A methionine on a helix of the target, a DUF3368 domain-containing protein from Cyanophyceae, lies against three side chains of the starting antibody's second heavy-chain loop. From there the site runs across neighbouring strands and loops to a helical glutamate under the light chain. Every verdict on binding here comes from assessing a modelled interface, so structures and outcomes alike are computed, not measured.

The target sequence is: MIIVSDTSPIHNLAAINHLHLLQQLYGTVLIPEVVYRELTDLNFPVAGATEVQTFIWIQTCPVQDRILVEALSNELDIGEAEAIALAVEMKADQVLIDERRGRMVAARLNLSYTGIINLYS

The starting design, an antibody Fv, is: VH: QVQLVQSGAEVKKPGASVKVSCKASGYTNTPGLINWVRQAPGQGLEWMGWIIIQNGHTNYAQKVQGRVTMTADTSTSTAYMDLRSLRSDDTAVYYCARPGPGYSLYDMSVWGQGTTVTVSS VL: DIVMTQTPLSLSVTPGQPASISCKSSQSLVLSSGISYLYWYLQKPGQPPQLLIYKASNRFSGVPDRFSGSGSGTDFTLKISRVEAEDVGIYYCMQTSGYPWTFGQGTKVEIK

Co-folded model of the target and the binder:
Amino acid sequence: MIIVSDTSPIHNLAAINHLHLLQQLYGTVLIPEVVYRELTDLNFPVAGATEVQTFIWIQTCPVQDRILVEALSNELDIGEAEAIALAVEMKADQVLIDERRGRMVAARLNLSYTGIINLYS
Amino acid sequence: QVQLVQSGAEVKKPGASVKVSCKASGYTNTPGLINWVRQAPGQGLEWMGWIIIQNGHTNYAQKVQGRVTMTADTSTSTAYMDLRSLRSDDTAVYYCARPGPGYSLYDMSVWGQGTTVTVSS
Amino acid sequence: DIVMTQTPLSLSVTPGQPASISCKSSQSLVLSSGISYLYWYLQKPGQPPQLLIYKASNRFSGVPDRFSGSGSGTDFTLKISRVEAEDVGIYYCMQTSGYPWTFGQGTKVEIK
């Protein structure tokens, strides 16, 4: 199963020590480069920063379609835009996005999506 | 241990087609790309493209675009590379390669033994 | 296409001596994340390639400590601190920063 994650799901699951749930459910989780940077490029430690740098089952992938990213960035923050663009590029089975607007855009692009709350349902 | 076993050597005439198989044996629950890489006699390595085993999505090198079709059969754990309209400069050893368990999606850490394809009139 | 240029193309080394291989890319392999999408492979005589270094500097499992990768941006180096007989073969760098993925020309390493 191929899943792509935005920043918020990684951060929030790491903050409650439940990030391993993603490994158990999906095996491998892809993140776009901007998600990696958002978690690791802060002046202070945040939940998820160490995990994305060290967990081999969380994998950072470059997004090649920069035109799609730019178009999506008109509606979404850059993390969501890159996560959706990567999911399109890889034909991912799901994209993990917590915000409603990001999930609505994923649906318009015929991507399957989920959020943290749905993982616990 | 994951091993990749490829089909046997092929001798073809110009204009024909060749289909090389790559069967995974051993255990992995890691999503992966099956890459196809070729090496002409006495030459370096040339990436031809990849296929995502789980969903059949492909990315082909432009040089072989239009002549190559990559497929996968998950029920037999076998990937295929079909190269059409063969020319003498398609004479090469064709390798399949994928990530091993616990490594990045883009890593080529497990390689098949190679399949020699000779195109001669 | 991103062109990968290796130097030297051939290297003859006395056993126990160091070796160094350069790989230069026609454009940066480091994107917004700071990750270098650069790999090193060794192809021993009569064998398929094998992964040595991933993401510029990380040794693949089972690769001896005498192998080290370094560099960023466009300039990358593979070093072998003490060359052994089993290290003979052709070394390739490869990038996955942009499609198509491309290899360097290869550097043949031989023992004197």

Binder residues carry H: for the heavy chain or L: for the light chain, and residues without a prefix belong to the target. Numbering runs sequentially along each chain and follows no antibody scheme.

For the mutant carrying H:Y106→F, predicted association with the target is disfavored relative to the starting design. The tyrosine, in CDR-H3, rests against C61 and P62, where a target strand gives way to a loop. Phenylalanine keeps the ring and drops only the hydroxyl, yet the mutant cannot be placed on the target with confidence. This suggests that the polar tip matters, although the starting contacts show no hydrogen bond to explain why.

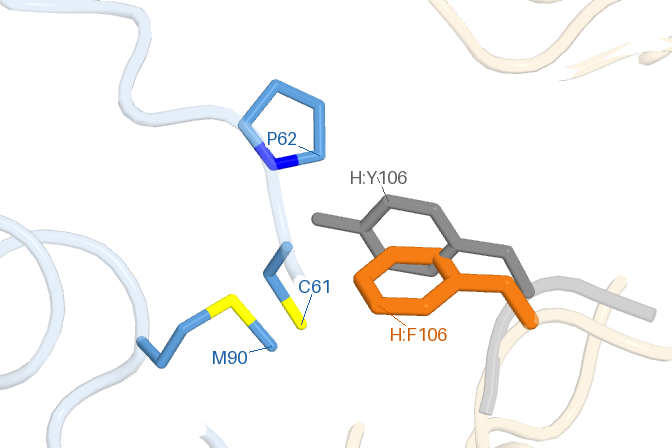
H:Y106→F is shown with the old side chain in gray, the new one in orange, and target residues C61, P62 and M90 in blue. In every panel, a dashed line is a polar contact in that particular model; only those that persist from model to model count as bonds in the text.

With H:H57→D, predicted binding suffers. This CDR-H2 histidine hydrogen-bonds to the backbone of E89 and lies against M90 and K91 at the end of a helix. The aspartate mutant has no reliable pose. A short carboxylate probably covers the methionine less well than a ring does, and it cannot donate a hydrogen bond to a backbone carbonyl.

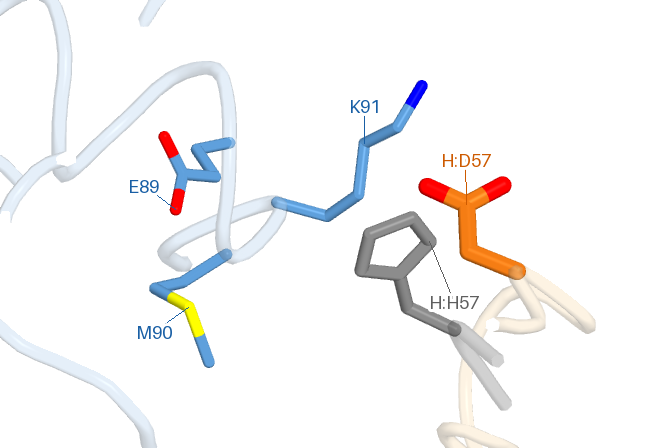
H:H57→D is shown beside target residues E89, M90 and K91.

The computed verdict on H:H57→E is detrimental. Glutamate reaches farther than aspartate, but no dependable arrangement emerges to replace the histidine's contacts with E89, M90 and K91. Since both acids lose ground, length alone is unlikely to be the problem. The missing ring, the missing donor and a negative charge near E89 are all plausible causes.

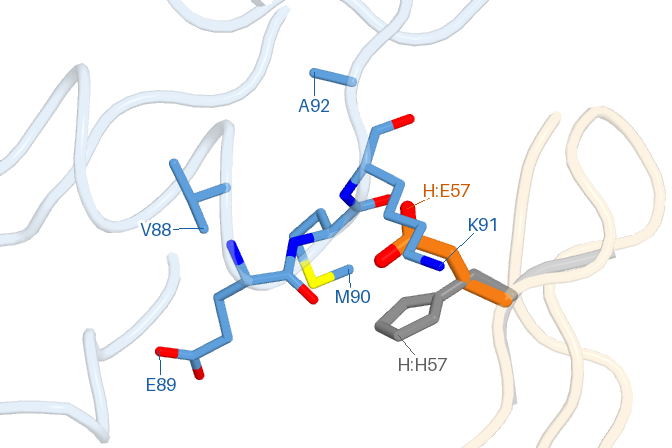
H:H57→E is laid onto the earlier design's pose, beside the target stretch from V88 to A92.

For the binder carrying H:I52→G, modelled association is less favorable than for the start. The isoleucine, also in CDR-H2, touches both I2 and M90, bridging two nonpolar target side chains. Glycine leaves nothing to fill that space and makes the backbone more flexible. Either effect could explain why the model no longer settles on a bound position.

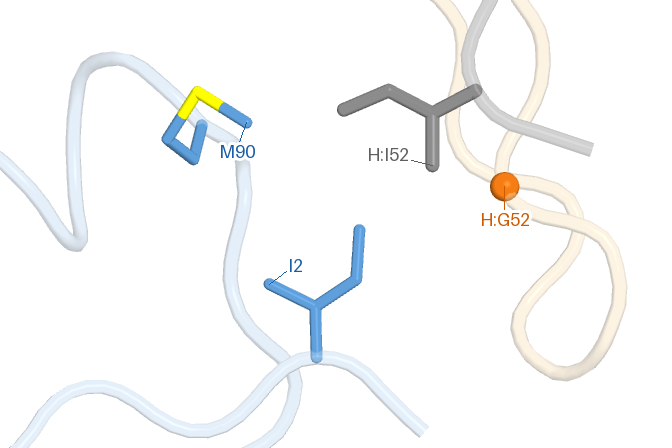
H:I52→G is shown with target residues I2 and M90.

With H:Y106→V, binding is predicted to weaken. Valine is nonpolar, but it is short and branches close to the backbone, so it probably cannot cover C61 and P62 as the tyrosine does. Its placement is too uncertain to give new contacts. Taken with the phenylalanine result, this suggests that hydrophobic character alone is not enough here.

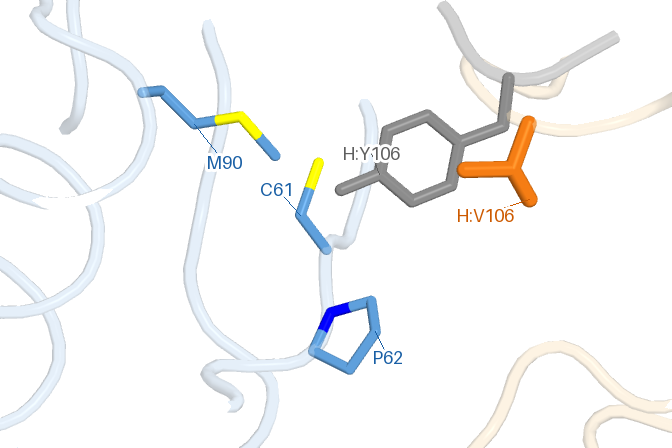
H:Y106→V is shown against target residues C61, P62 and M90.

The prediction for L:Y37→I comes out detrimental, and the start remains the best design so far. This CDR-L1 tyrosine hydrogen-bonds to E33 while its ring lies against both E33 and P62. Isoleucine offers neither a hydroxyl for the carboxylate nor a flat face for the proline. The mutant yields no trustworthy pose, so the cost of each loss cannot be separated.

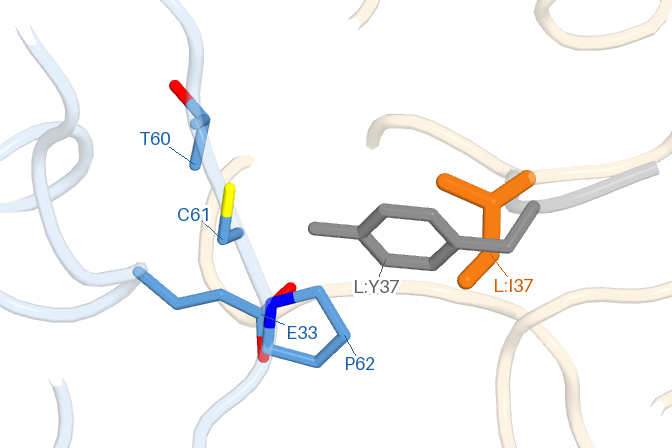
L:Y37→I is laid onto the earlier design's pose, with target residues E33, T60, C61 and P62.

For the mutant carrying L:S33→A, predicted association is favored over the start. The CDR-L1 serine hydrogen-bonds to E33 and touches E33 and Y36. Alanine gives up that bond but stays against E33, and it now meets R37 through both packing and a hydrogen bond from its own backbone. Nearby, L:L31 gains contact with R66. The loop appears to settle differently without the hydroxyl, in a way that more than repays the lost bond. The mutation is carried forward.

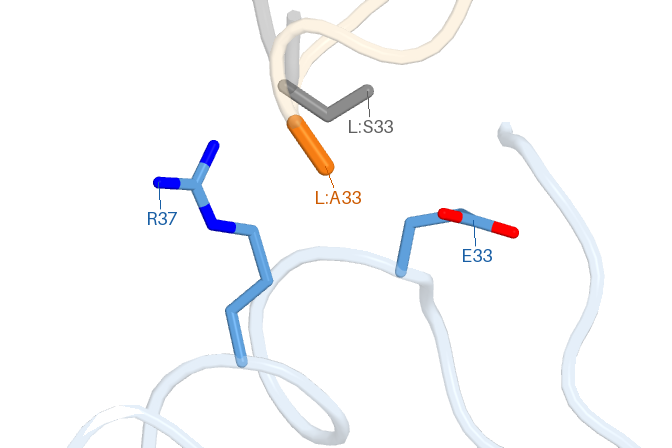
L:S33→A is shown with target residues E33 and R37, the old binder laid onto the new pose.

With L:K55→H, predicted binding is essentially unaffected. The CDR-L2 lysine forms a salt bridge with E33, whereas the shorter, mostly neutral histidine makes no lasting contact with the target. Elsewhere, H:Y106 gains a hydrogen bond to E89. That gain may offset the loss, or the salt bridge may contribute little. The best design so far keeps its lysine.

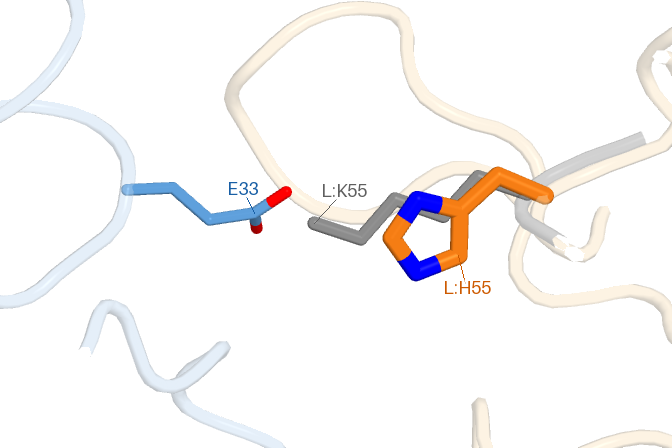
L:K55→H is shown with target residue E33.

The computed verdict on L:Y99→E is strongly detrimental. The CDR-L3 tyrosine lies against Q64 in a target loop, and with glutamate in its place the complex has no convincing pose. The mutation removes a broad packing surface and brings a negative charge into the neighbourhood of E89. Both could contribute to so large a drop.

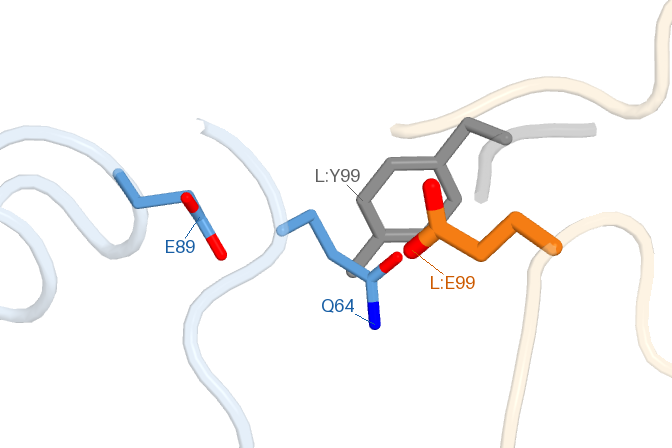
L:Y99→E is shown with target residues Q64 and E89.

For the binder carrying H:N55→M, modelled association is heavily disfavored relative to the best design so far. This CDR-H2 asparagine hydrogen-bonds to the backbone of M90 and K91, where the helix ends. Helix ends expose backbone groups that need polar partners, a role well suited to a small amide. Methionine is longer and cannot reproduce those bonds, which likely explains why no well-defined complex is found.

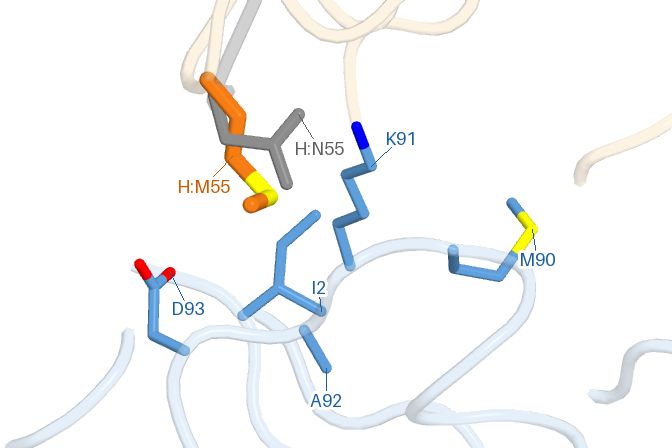
H:N55→M is laid onto the earlier design's pose, with target residues I2, M90, K91, A92 and D93.

With H:P31→V, predicted binding improves greatly. In the best design so far, this CDR-H1 proline touches T28, W57 and Q59. Valine keeps T28, reaches the nonpolar strand residues I2 and L30, and hydrogen-bonds to Q59 through its backbone. Unlike proline, valine has a backbone NH to donate, so the gain may reflect a freed backbone as well as better hydrophobic fit.

The effects extend to CDR-H3, where H:P101 meets I56, H:S104 hydrogen-bonds to T60, and H:L105 pairs its backbone with that of T60. L:Y37 loses its packing against E33. The mutation is kept alongside L:S33→A.

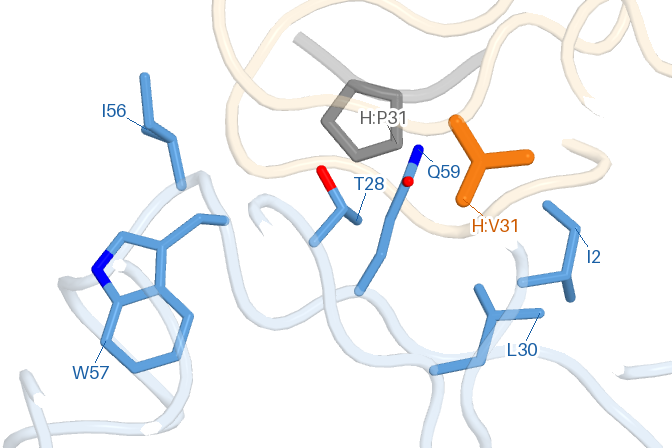
H:P31→V is shown among target residues I2, T28, L30, I56, W57 and Q59.

The prediction for H:Y106→R comes out severely detrimental. The tyrosine now contacts M90 as well as C61 and P62, making its surroundings largely nonpolar. Arginine puts a flexible, charged side chain there, and the mutant cannot be positioned reliably, even with E89 nearby as a possible partner. Like phenylalanine and valine, it lacks the pairing of aromatic ring and hydroxyl that this position seems to prefer.

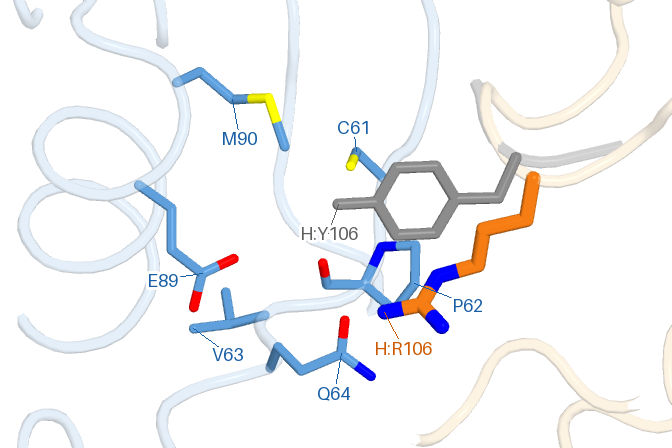
H:Y106→R is laid onto the earlier design's pose, with target residues C61, P62, V63, Q64, E89 and M90.

For the mutant carrying L:Y99→H, predicted association is on par with the best design so far. Histidine trades the tyrosine's packing against Q64 for a hydrogen bond to the same residue. L:L31 also picks up Q64, H:T30 meets I56, and the backbone of H:Y103 bonds to Q59, while H:I52 loses touch with M90. Set against glutamate, this suggests that the position accepts a largely neutral ring of either size. The tyrosine stays.

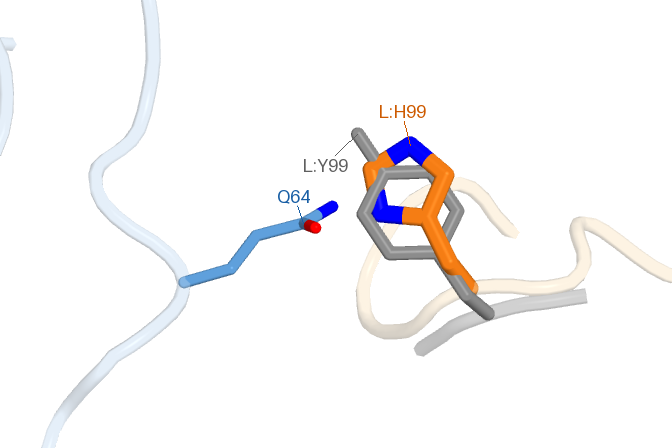
L:Y99→H is shown with target residue Q64.

With H:T28→L, computed binding is about the same. Neither threonine nor leucine holds a persistent target contact from this CDR-H1 position, so the added nonpolar surface seems to have nothing to bury against. Hydrogen bonds appear elsewhere, from H:S104 to E33, from L:S32 to E82 and from the backbone of L:A33 to R37, but bring no clear advantage. The mutation is not kept.

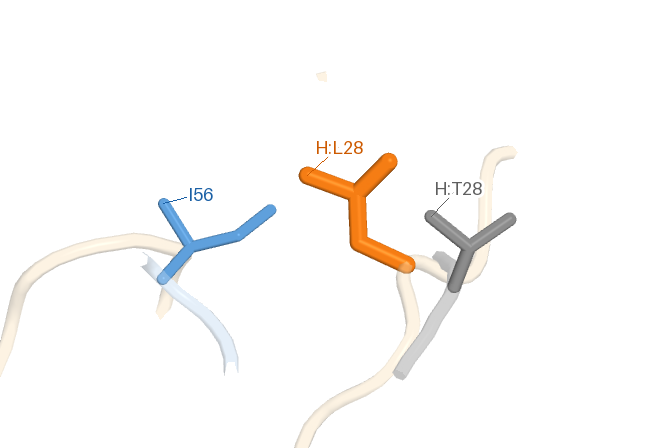
H:T28→L is shown with target residue I56.

The computed verdict on H:P99→A is beneficial. At the base of CDR-H3, proline and alanine alike only graze Q59, so direct contact does not explain the gain. Farther along the loop, the backbone of H:Y103 gains a hydrogen bond to Q59 and H:L105 comes to rest against the same residue. In the light chain, the backbone of L:L31 bonds to R66. Removing the proline's constraint may let CDR-H3 fit the target strand more closely. The mutation is carried forward.

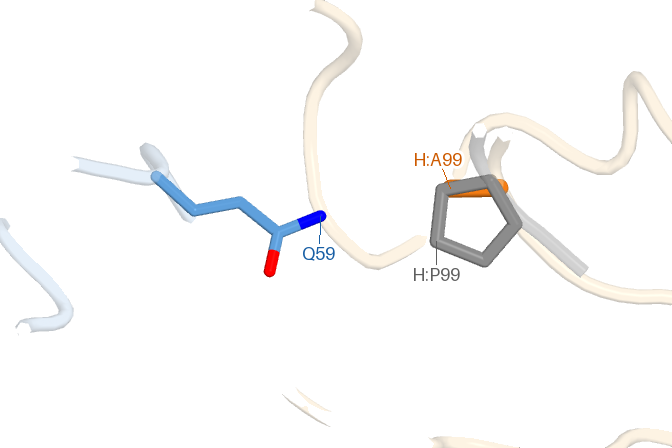
H:P99→A is shown with target residue Q59.

The best design overall is L:S33→A + H:P31→V + H:P99→A. It is predicted to bind far better than the start, and its interface is modelled with confidence.

Its sequence is: VH: QVQLVQSGAEVKKPGASVKVSCKASGYTNTVGLINWVRQAPGQGLEWMGWIIIQNGHTNYAQKVQGRVTMTADTSTSTAYMDLRSLRSDDTAVYYCARAGPGYSLYDMSVWGQGTTVTVSS VL: DIVMTQTPLSLSVTPGQPASISCKSSQSLVLSAGISYLYWYLQKPGQPPQLLIYKASNRFSGVPDRFSGSGSGTDFTLKISRVEAEDVGIYYCMQTSGYPWTFGQGTKVEIK

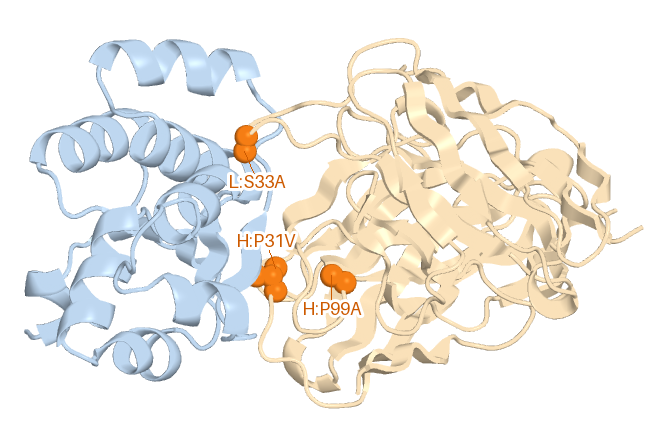
The whole final complex is shown with the target in pale blue, the binder in pale orange, and the side chains that differ from the start as orange spheres.

On this target, the predictions favor a binder that covers the nonpolar residues I2, L30, C61, P62 and M90 while hydrogen-bonding to the strand at Q59 and T60. Valine at H:31 does some of each, and H:L105 combines broad packing with backbone pairing to T60. Alanine at H:99 appears to help indirectly. Around M90, the modelled interface rests on H:W50, a compact amide at H:55 and a hydrogen-bonding ring at H:57, with the hydrophobic bulk of H:I52 against neighbouring I2. At H:106, tyrosine is preferred to every replacement tried.

In the light chain, the predictions favor tyrosine at L:37 to span E33 and P62, and tyrosine or histidine at L:99 facing Q64. Alanine is preferred to serine at L:33, although it is not among the final model's steady contacts. L:55 and H:28 each tolerate the one substitution tried. The changes expected to weaken binding are acids at H:57 or L:99, glycine at H:52, nonpolar replacements for the hydrogen-bonding side chains at H:55 and L:37, loss of the tyrosine at H:106, and a return to proline at H:31 or H:99.